# Mutating a minibinder against RlpA

The target is a septal ring lytic transglycosylase RlpA family protein from Chitinophagaceae.

Target sequence: MLGVSCKPRQHTAPSMPDIGSLGNEVGHAIIIPAILHGLTTASGEKYDSTRYTGAHKSLPFGTKVLVTHTLNGKTVTVKIIDRGLVGSGQVIALSKAAAMKLDTNKIISMPVRVRYQE

Starting binder: MDEEDYEEDAELIEELIEYFAFLEEYAAERLREYKRDPKPPEDSSGGHRFRALFKKVKELLSEKSPNDEELVKKLRRFVDRLEELFKELFGEEE

Predicted structure:
């Protein structure tokens, strides 16, 4: 096969999203304090603590993510606008408003499931 | 300035302290992992965001005078500690 151009990309078979890339992550969410309102995030947008936004390690900015609190079943949909350092077991950082939608007991960490589709 | 303003400042500082305590534990764990198996940080933009966060908190500390000196000292200790940990994780570039 030397000198033969690689076969076409076979673009008649579009790349299926990897099930892992569609993302069904379970872990903890951390809450971004409201006092940080106005800081510029990695996407260039400013953090607005009153809107439903989040930070994720790798999801494209603008991705809509459904976050479910695994103990009470409440949900919120957030837009990814930032990157964050999430540790072992943490999967997303949530704006203050999004966190309050899930749990009003004011905790710095809550158990969540994160799902997204493209 | 009235008593409600002081309570609001203290609540905001406590919220930051809780967030920074979480970040400190996270950063220490990541640094321990890095020392065992050095790998470049996966998200190189993290250093810029945390530097902006530390700058904003330092400005807050210089502008506000909460009556609780213990809270201020606690937050300052976290800021100093996190800056040190994040320098080791992301380097001092910038």
């Amino acid at each position: 096969m030397l000198g033969v151009s690689c076969k076409p990309r076979q673009h008649t078979a579009p790349s299926m999203p990897d099930i892992g890339s569609l993302g069904n992550e379970v872990g903890h969410a951390i809450i971004i304090p409201a006092i940080l309102h106005g800081l510029t995030t990695a996407s260039g947008e400013k953090y607005d603590s009153t809107r439903y936004t989040g930070a994720h390690k790798s999801l494209p900015f603008g991705t809509k993510v459904l976050v479910t609190h695994t103990l009470n079943g409440k949900t919120v949909t957030v837009k990814i606008i930032d990157r964050g350092l999430v540790g072992s077991g943490q999967v997303i950082a949530l704006s203050k408003a999004a966190a309050m939608k899930l749990d009003t007991n004011k905790i710095i960490s809550m158990p969540v499931r994160v799902r997204y589709q493209e | 300035m009235d008593e409600e303003d002081y309570e609001e400042d203290a609540e905001l500082i406590e919220e930051l302290i809780e967030y920074f305590a979480f970040l400190e534990e996270y950063a220490a764990e990541r640094l321990r992992e890095y020392k065992r198996d050095p790998k470049p940080p996966e998200d190189s933009s993290g250093g810029h965001r945390f530097r902006a966060l530390f700058k904003k908190v330092k400005e807050l500390l210089s502008e506000k005078s909460p009556n609780d000196e213990e809270l201020v000292k606690k937050l300052r200790r976290f800021v100093d500690r996190l800056e040190e940990l994040f320098k080791e994780l992301f380097g001092e570039e910038e």

Every structure and effect described here comes from a computational prediction, not from an experiment.

## 1. What do E15D, L16N, F50N and F90Y do together?

In the binder's first helix, E15 touches target P33 and forms a salt bridge with target K96, while L16 rests on target P33 and I35. F50, in the second helix, meets target L85. F90, in the third, has no stable target contact.

Result: Predicted binding is unchanged, so the starting binder remains the parent sequence. D15 pairs with target K106 instead, N16 only grazes its neighbors, and N50 loses its contact. New packing by binder Y19, R49 and A52 may compensate.

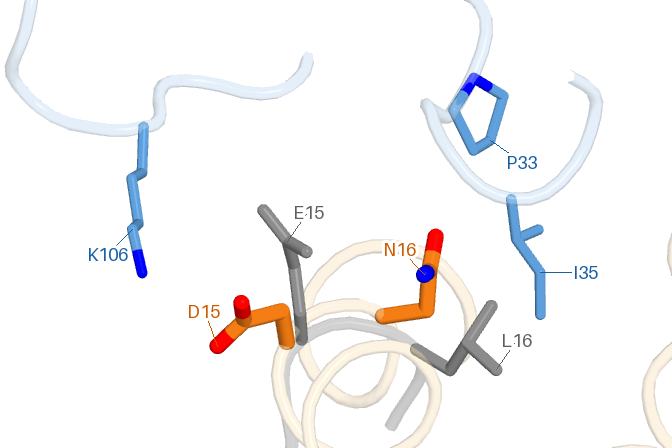
E15D and L16N near target P33, I35 and K106, with old side chains in gray, new ones in orange and target residues in blue. Each close-up shows one of several predicted models, with close polar atoms joined by dashes; the description keeps to bonds found in a majority of the models.

## 2. How does E29T fare?

Binder E29, in the first helix, just brushes target S88.

Result: The mutant ranks level with the parent sequence and is not kept. T29 makes no lasting contact, but there was probably little to lose.

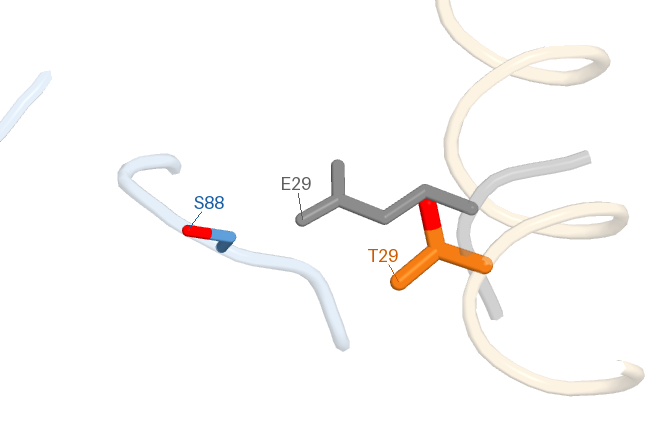
E29T beside target S88.

## 3. What happens with L12M and R49N?

Binder L12 lies against target I35. R49, in the second helix, touches target A42, forms a salt bridge with target D82 and hydrogen-bonds to the backbone of target R83.

Result: The predicted effect is neutral, and the parent sequence stays. M12 still covers target I35 and N49 hydrogen-bonds to target D82, so the salt bridge appears dispensable.

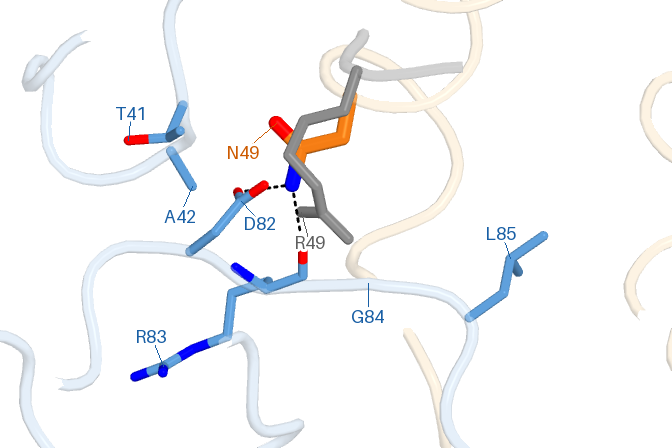
R49N near target A42, D82 and R83.

## 4. What is the effect of A52L with K56G?

In the second helix, A52 grazes target L39. K56 leans on the same leucine and hydrogen-bonds to the backbone of target H37.

Result: Predicted binding is unchanged, and neither mutation is kept. L52 finds no partner and G56 hardly reaches target L39, suggesting that this edge contributes little.

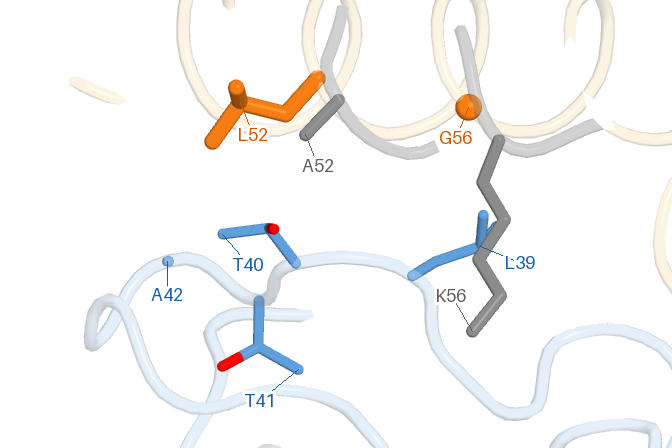
K56G and A52L near target L39 and T40.

## 5. How does K56R compare?

Arginine preserves the positive charge of binder K56, the contact for target H37 and L39.

Result: This mutant ranks about the same, leaving the parent sequence in place. R56 still meets target L39 but lacks the hydrogen bond, which again looks optional.

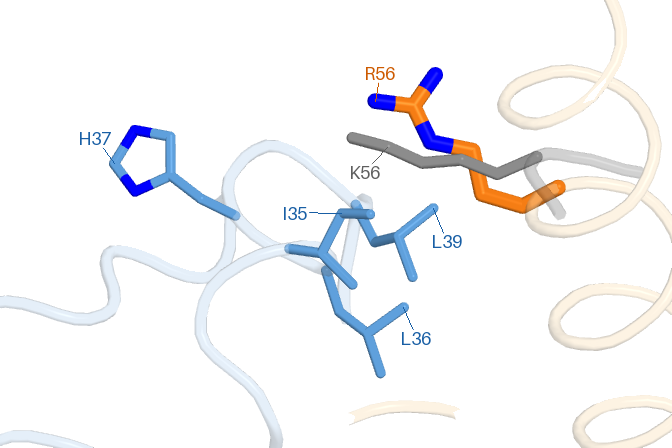
K56R near target H37 and L39.

## 6. What do F22Y, L53Q, L60D and F90R do together?

Binder F22 sits against target I30 and Q90, L53 against target L36, and L60 against target I35. F90 has no regular partner on the target.

Result: Predicted binding is reduced, and the mutant is dropped. It has no reliable modelled placement. Putting polar groups against hydrophobic target residues is a plausible cause, though no single mutation can be blamed.

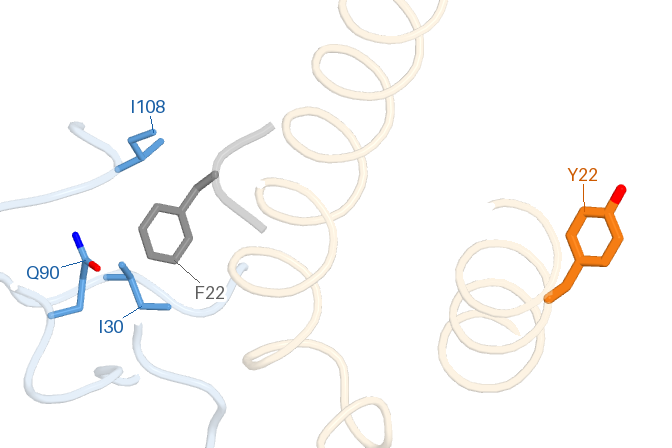
F22Y near target I30, Q90 and I108, with the mutant overlaid on the parent's pose.

## 7. What does D43N do?

Binder D43, in the loop after the first helix, lightly touches target R83 and G84.

Result: Predicted binding holds steady, and the parent sequence is retained. N43 has no persistent contact, so the charge here seems unimportant.

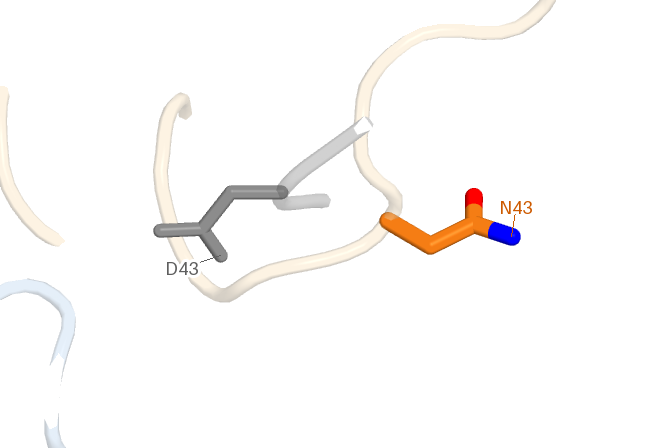
D43N, with no target residue close enough to draw.

## 8. What about E42N?

In the same loop, binder E42 forms a salt bridge with target K57.

Result: The ranking stays about the same, as does the parent sequence. The bridge disappears, while another forms between binder E11 and target K106. Such exposed pairs are often weak and may be interchangeable.

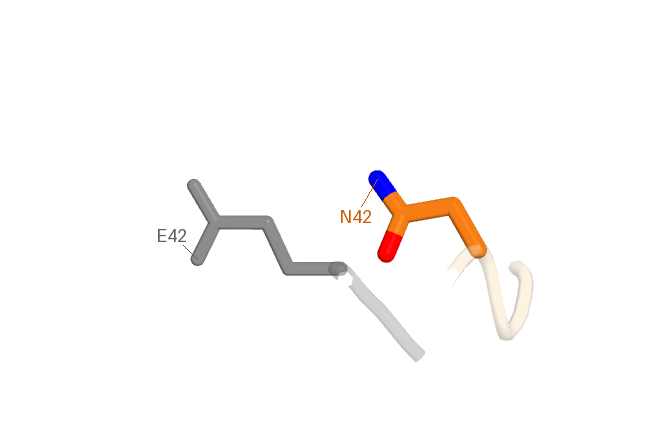
E42N, with no target residue within drawing range.

## 9. How do F86L and F90M fare?

Both phenylalanines belong to the binder's third helix, and neither contacts the target consistently.

Result: The predicted effect is neutral, so neither is carried forward. The new side chains also stay off the target, although the binder shifts and its Y19 reaches target I32.

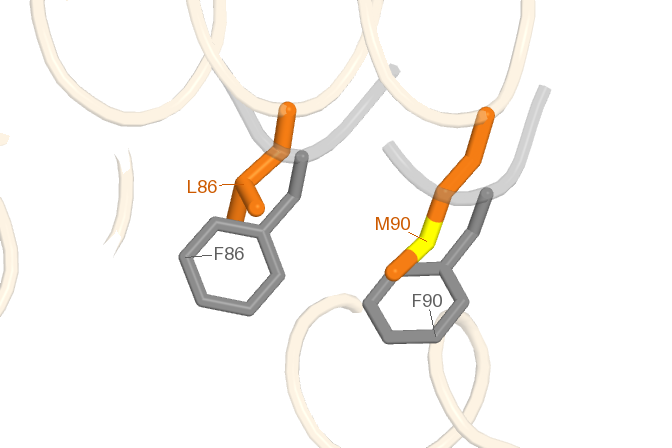
F90M and F86L, with no target residue near enough to show.

## 10. What happens with E15D, Y26N, R49K and F50V?

Binder Y26, in the first helix, lies along the target loop of L85, V86 and G87, and F50 also touches target L85. E15 and R49 pair with target K96 and D82, respectively.

Result: The mutant ranks worse and is set aside. Its position on the target is uncertain. Shrinking both aromatic residues may leave target L85 poorly covered, but the mutations cannot be separated.

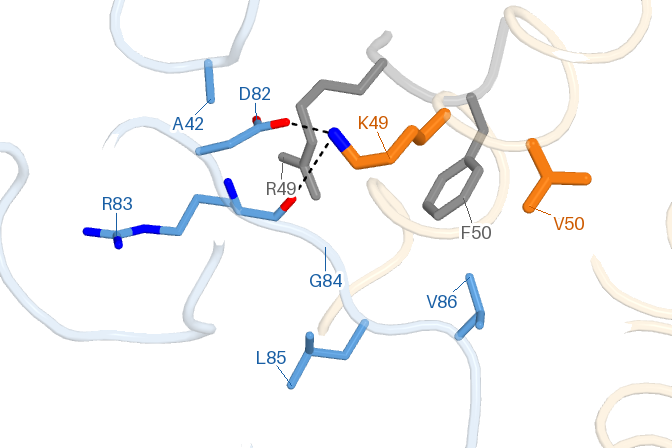
R49K and F50V near target D82, R83 and L85.

## 11. What is the effect of F22P with R49K?

Binder F22 contacts target I30 and Q90 from within the first helix. R49 reaches target A42, D82 and R83.

Result: The predicted effect is negative, and the parent sequence stands. No dependable binding arrangement emerges. Proline lacks the backbone NH that a helix needs, making it a likely culprit, though R49K may contribute.

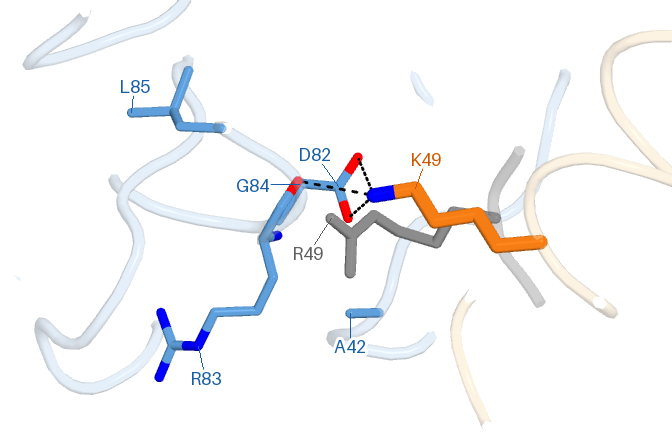
R49K near target A42, D82 and R83.

## 12. What do L12D, L16A, F22A and Y26N do together?

All four shrink side chains on the binder's first helix. L12 and L16 cover target I35, with L16 also on target P33. F22 meets target I30 and Q90, and Y26 lines target L85 to G87.

Result: Predicted binding is improved, and this mutant becomes the parent sequence. N26 keeps the loop contacts and adds hydrogen bonds to target Q90 and the backbone of target L85. A16 still touches target P33, while D12 and A22 lose contact. Binder Y19 gains target I32, and F20 gains target L36.

Smaller side chains may let the helix settle more snugly. Y26N was also in mutant 10, which ranked worse, so it cannot take the credit alone.

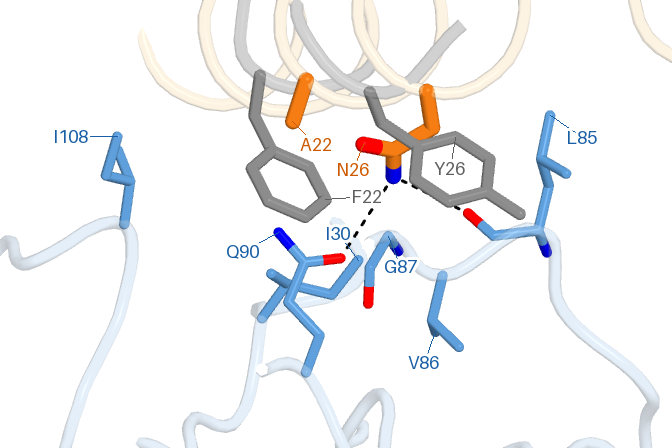
Y26N and F22A near target I30, L85, G87 and Q90.

## 13. How does L23E fare?

In the first helix of the new parent sequence, L23 rests against target L85.

Result: Predicted binding is reduced, so L23 stays. The mutant cannot be placed with confidence. Burying a carboxylate against leucine would strip away its water with no charged partner in return, which probably explains the drop.

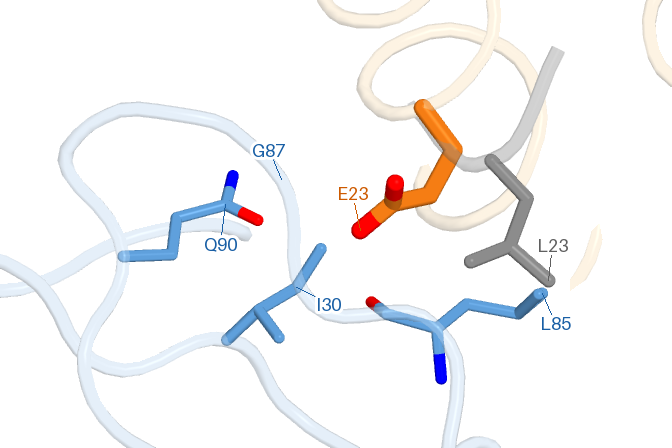
L23E near target I30, L85, G87 and Q90.

## 14. What happens with E18Q and F20W?

Binder E18 touches target I108, and F20 touches target L36.

Result: The pair ranks worse and is discarded. The modelled complex is too uncertain to read contacts from. Tryptophan may be too bulky here, although E18Q is not tested separately.

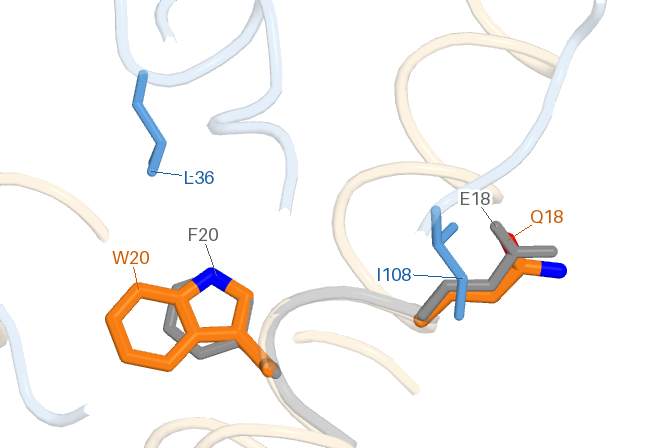
E18Q and F20W near target L36 and I108.

## 15. What do E15L and E42I do?

Binder E15 forms a salt bridge with target K96, while E42 now has no stable partner.

Result: Predicted binding is unchanged, and both glutamates stay. L15 only skims target P33, K96 and I108, and I42 makes no lasting contact. New hydrogen bonds from binder D12 to the backbone of target A34 and I35 may offset the lost bridge.

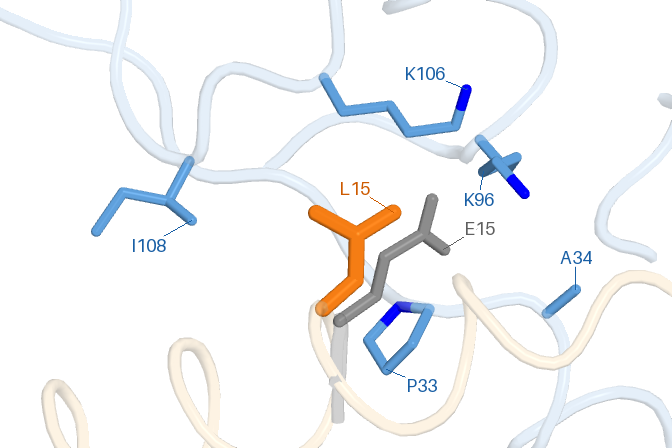
E15L near target P33, K96 and I108.

## 16. What is the effect of E18N with L60Y?

Binder E18 lies against target I108, and L60, in the second helix, against target I35.

Result: The predicted effect is positive, making this the new parent sequence. N18 and Y60 keep the same partners. Binder D12 now touches target I35, and E15 touches target P33 and hydrogen-bonds to the backbone of target A34, while F20 leaves target L36. A closer fit around this short target helix may be responsible, but either mutation could drive it.

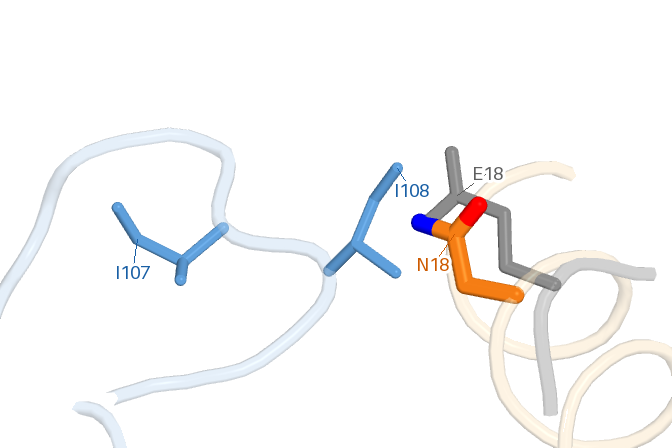
E18N beside target I107 and I108.

## 17. How does F86L fare?

In the current parent sequence, binder F86 reaches from the third helix to target L85.

Result: Predicted binding is greatly improved, and the mutation is kept. L86 itself scarcely touches target L85. However, the binder gains hydrogen bonds to the target backbone, from E29 to S88, R30 to V86 and R49 to G84, while R49 leaves target A42.

Removing the ring may let the target loop nestle closer. F86L was neutral alongside F90M in mutant 9, where F86 was not in steady contact with the target, so the benefit seems to depend on the surrounding sequence.

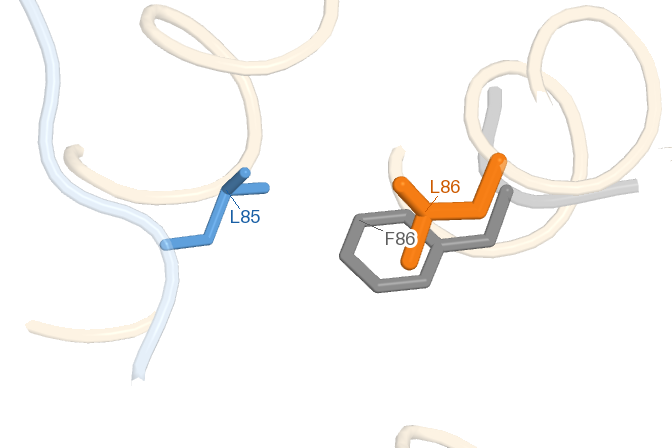
F86L beside target L85.

## What this target wants

The best design carries L12D, L16A, E18N, F22A, Y26N, L60Y and F86L. It ranks far better than the start, with a confidently predicted interface.

Final binder: MDEEDYEEDAEDIEEAINYFAALEENAAERLREYKRDPKPPEDSSGGHRFRALFKKVKEYLSEKSPNDEELVKKLRRFVDRLEELLKELFGEEE

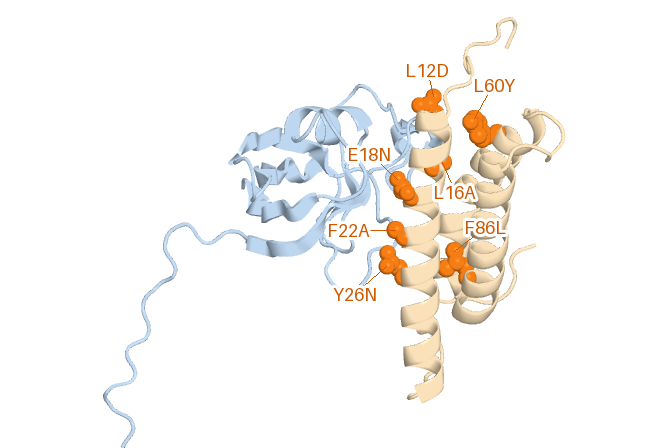
The final complex, with the target in pale blue, the binder in pale orange and the mutated side chains as orange spheres.

The predictions favor a binder that covers two regions. One is the hydrophobic stretch from target I30 to L36, met by binder Y19, L53 and Y60, with small alanines at 16 and 22. The other is the target loop from G84 to S88. There, binder L23 and F50 offer nonpolar surfaces to target L85, while polar N26, E29, R30 and R49 hydrogen-bond to the loop's backbone. In this setting, leucine is strongly preferred to phenylalanine at binder position 86.

Salt bridges from binder positions 15, 42 and 49 appear replaceable, and position 56 is tolerant. The clearest thing to avoid is a negative charge at binder position 23. On evidence from combined mutations only, the predictions also disfavor proline at 22, tryptophan at 20, lysine at 49, and glutamine at 53 together with aspartate at 60.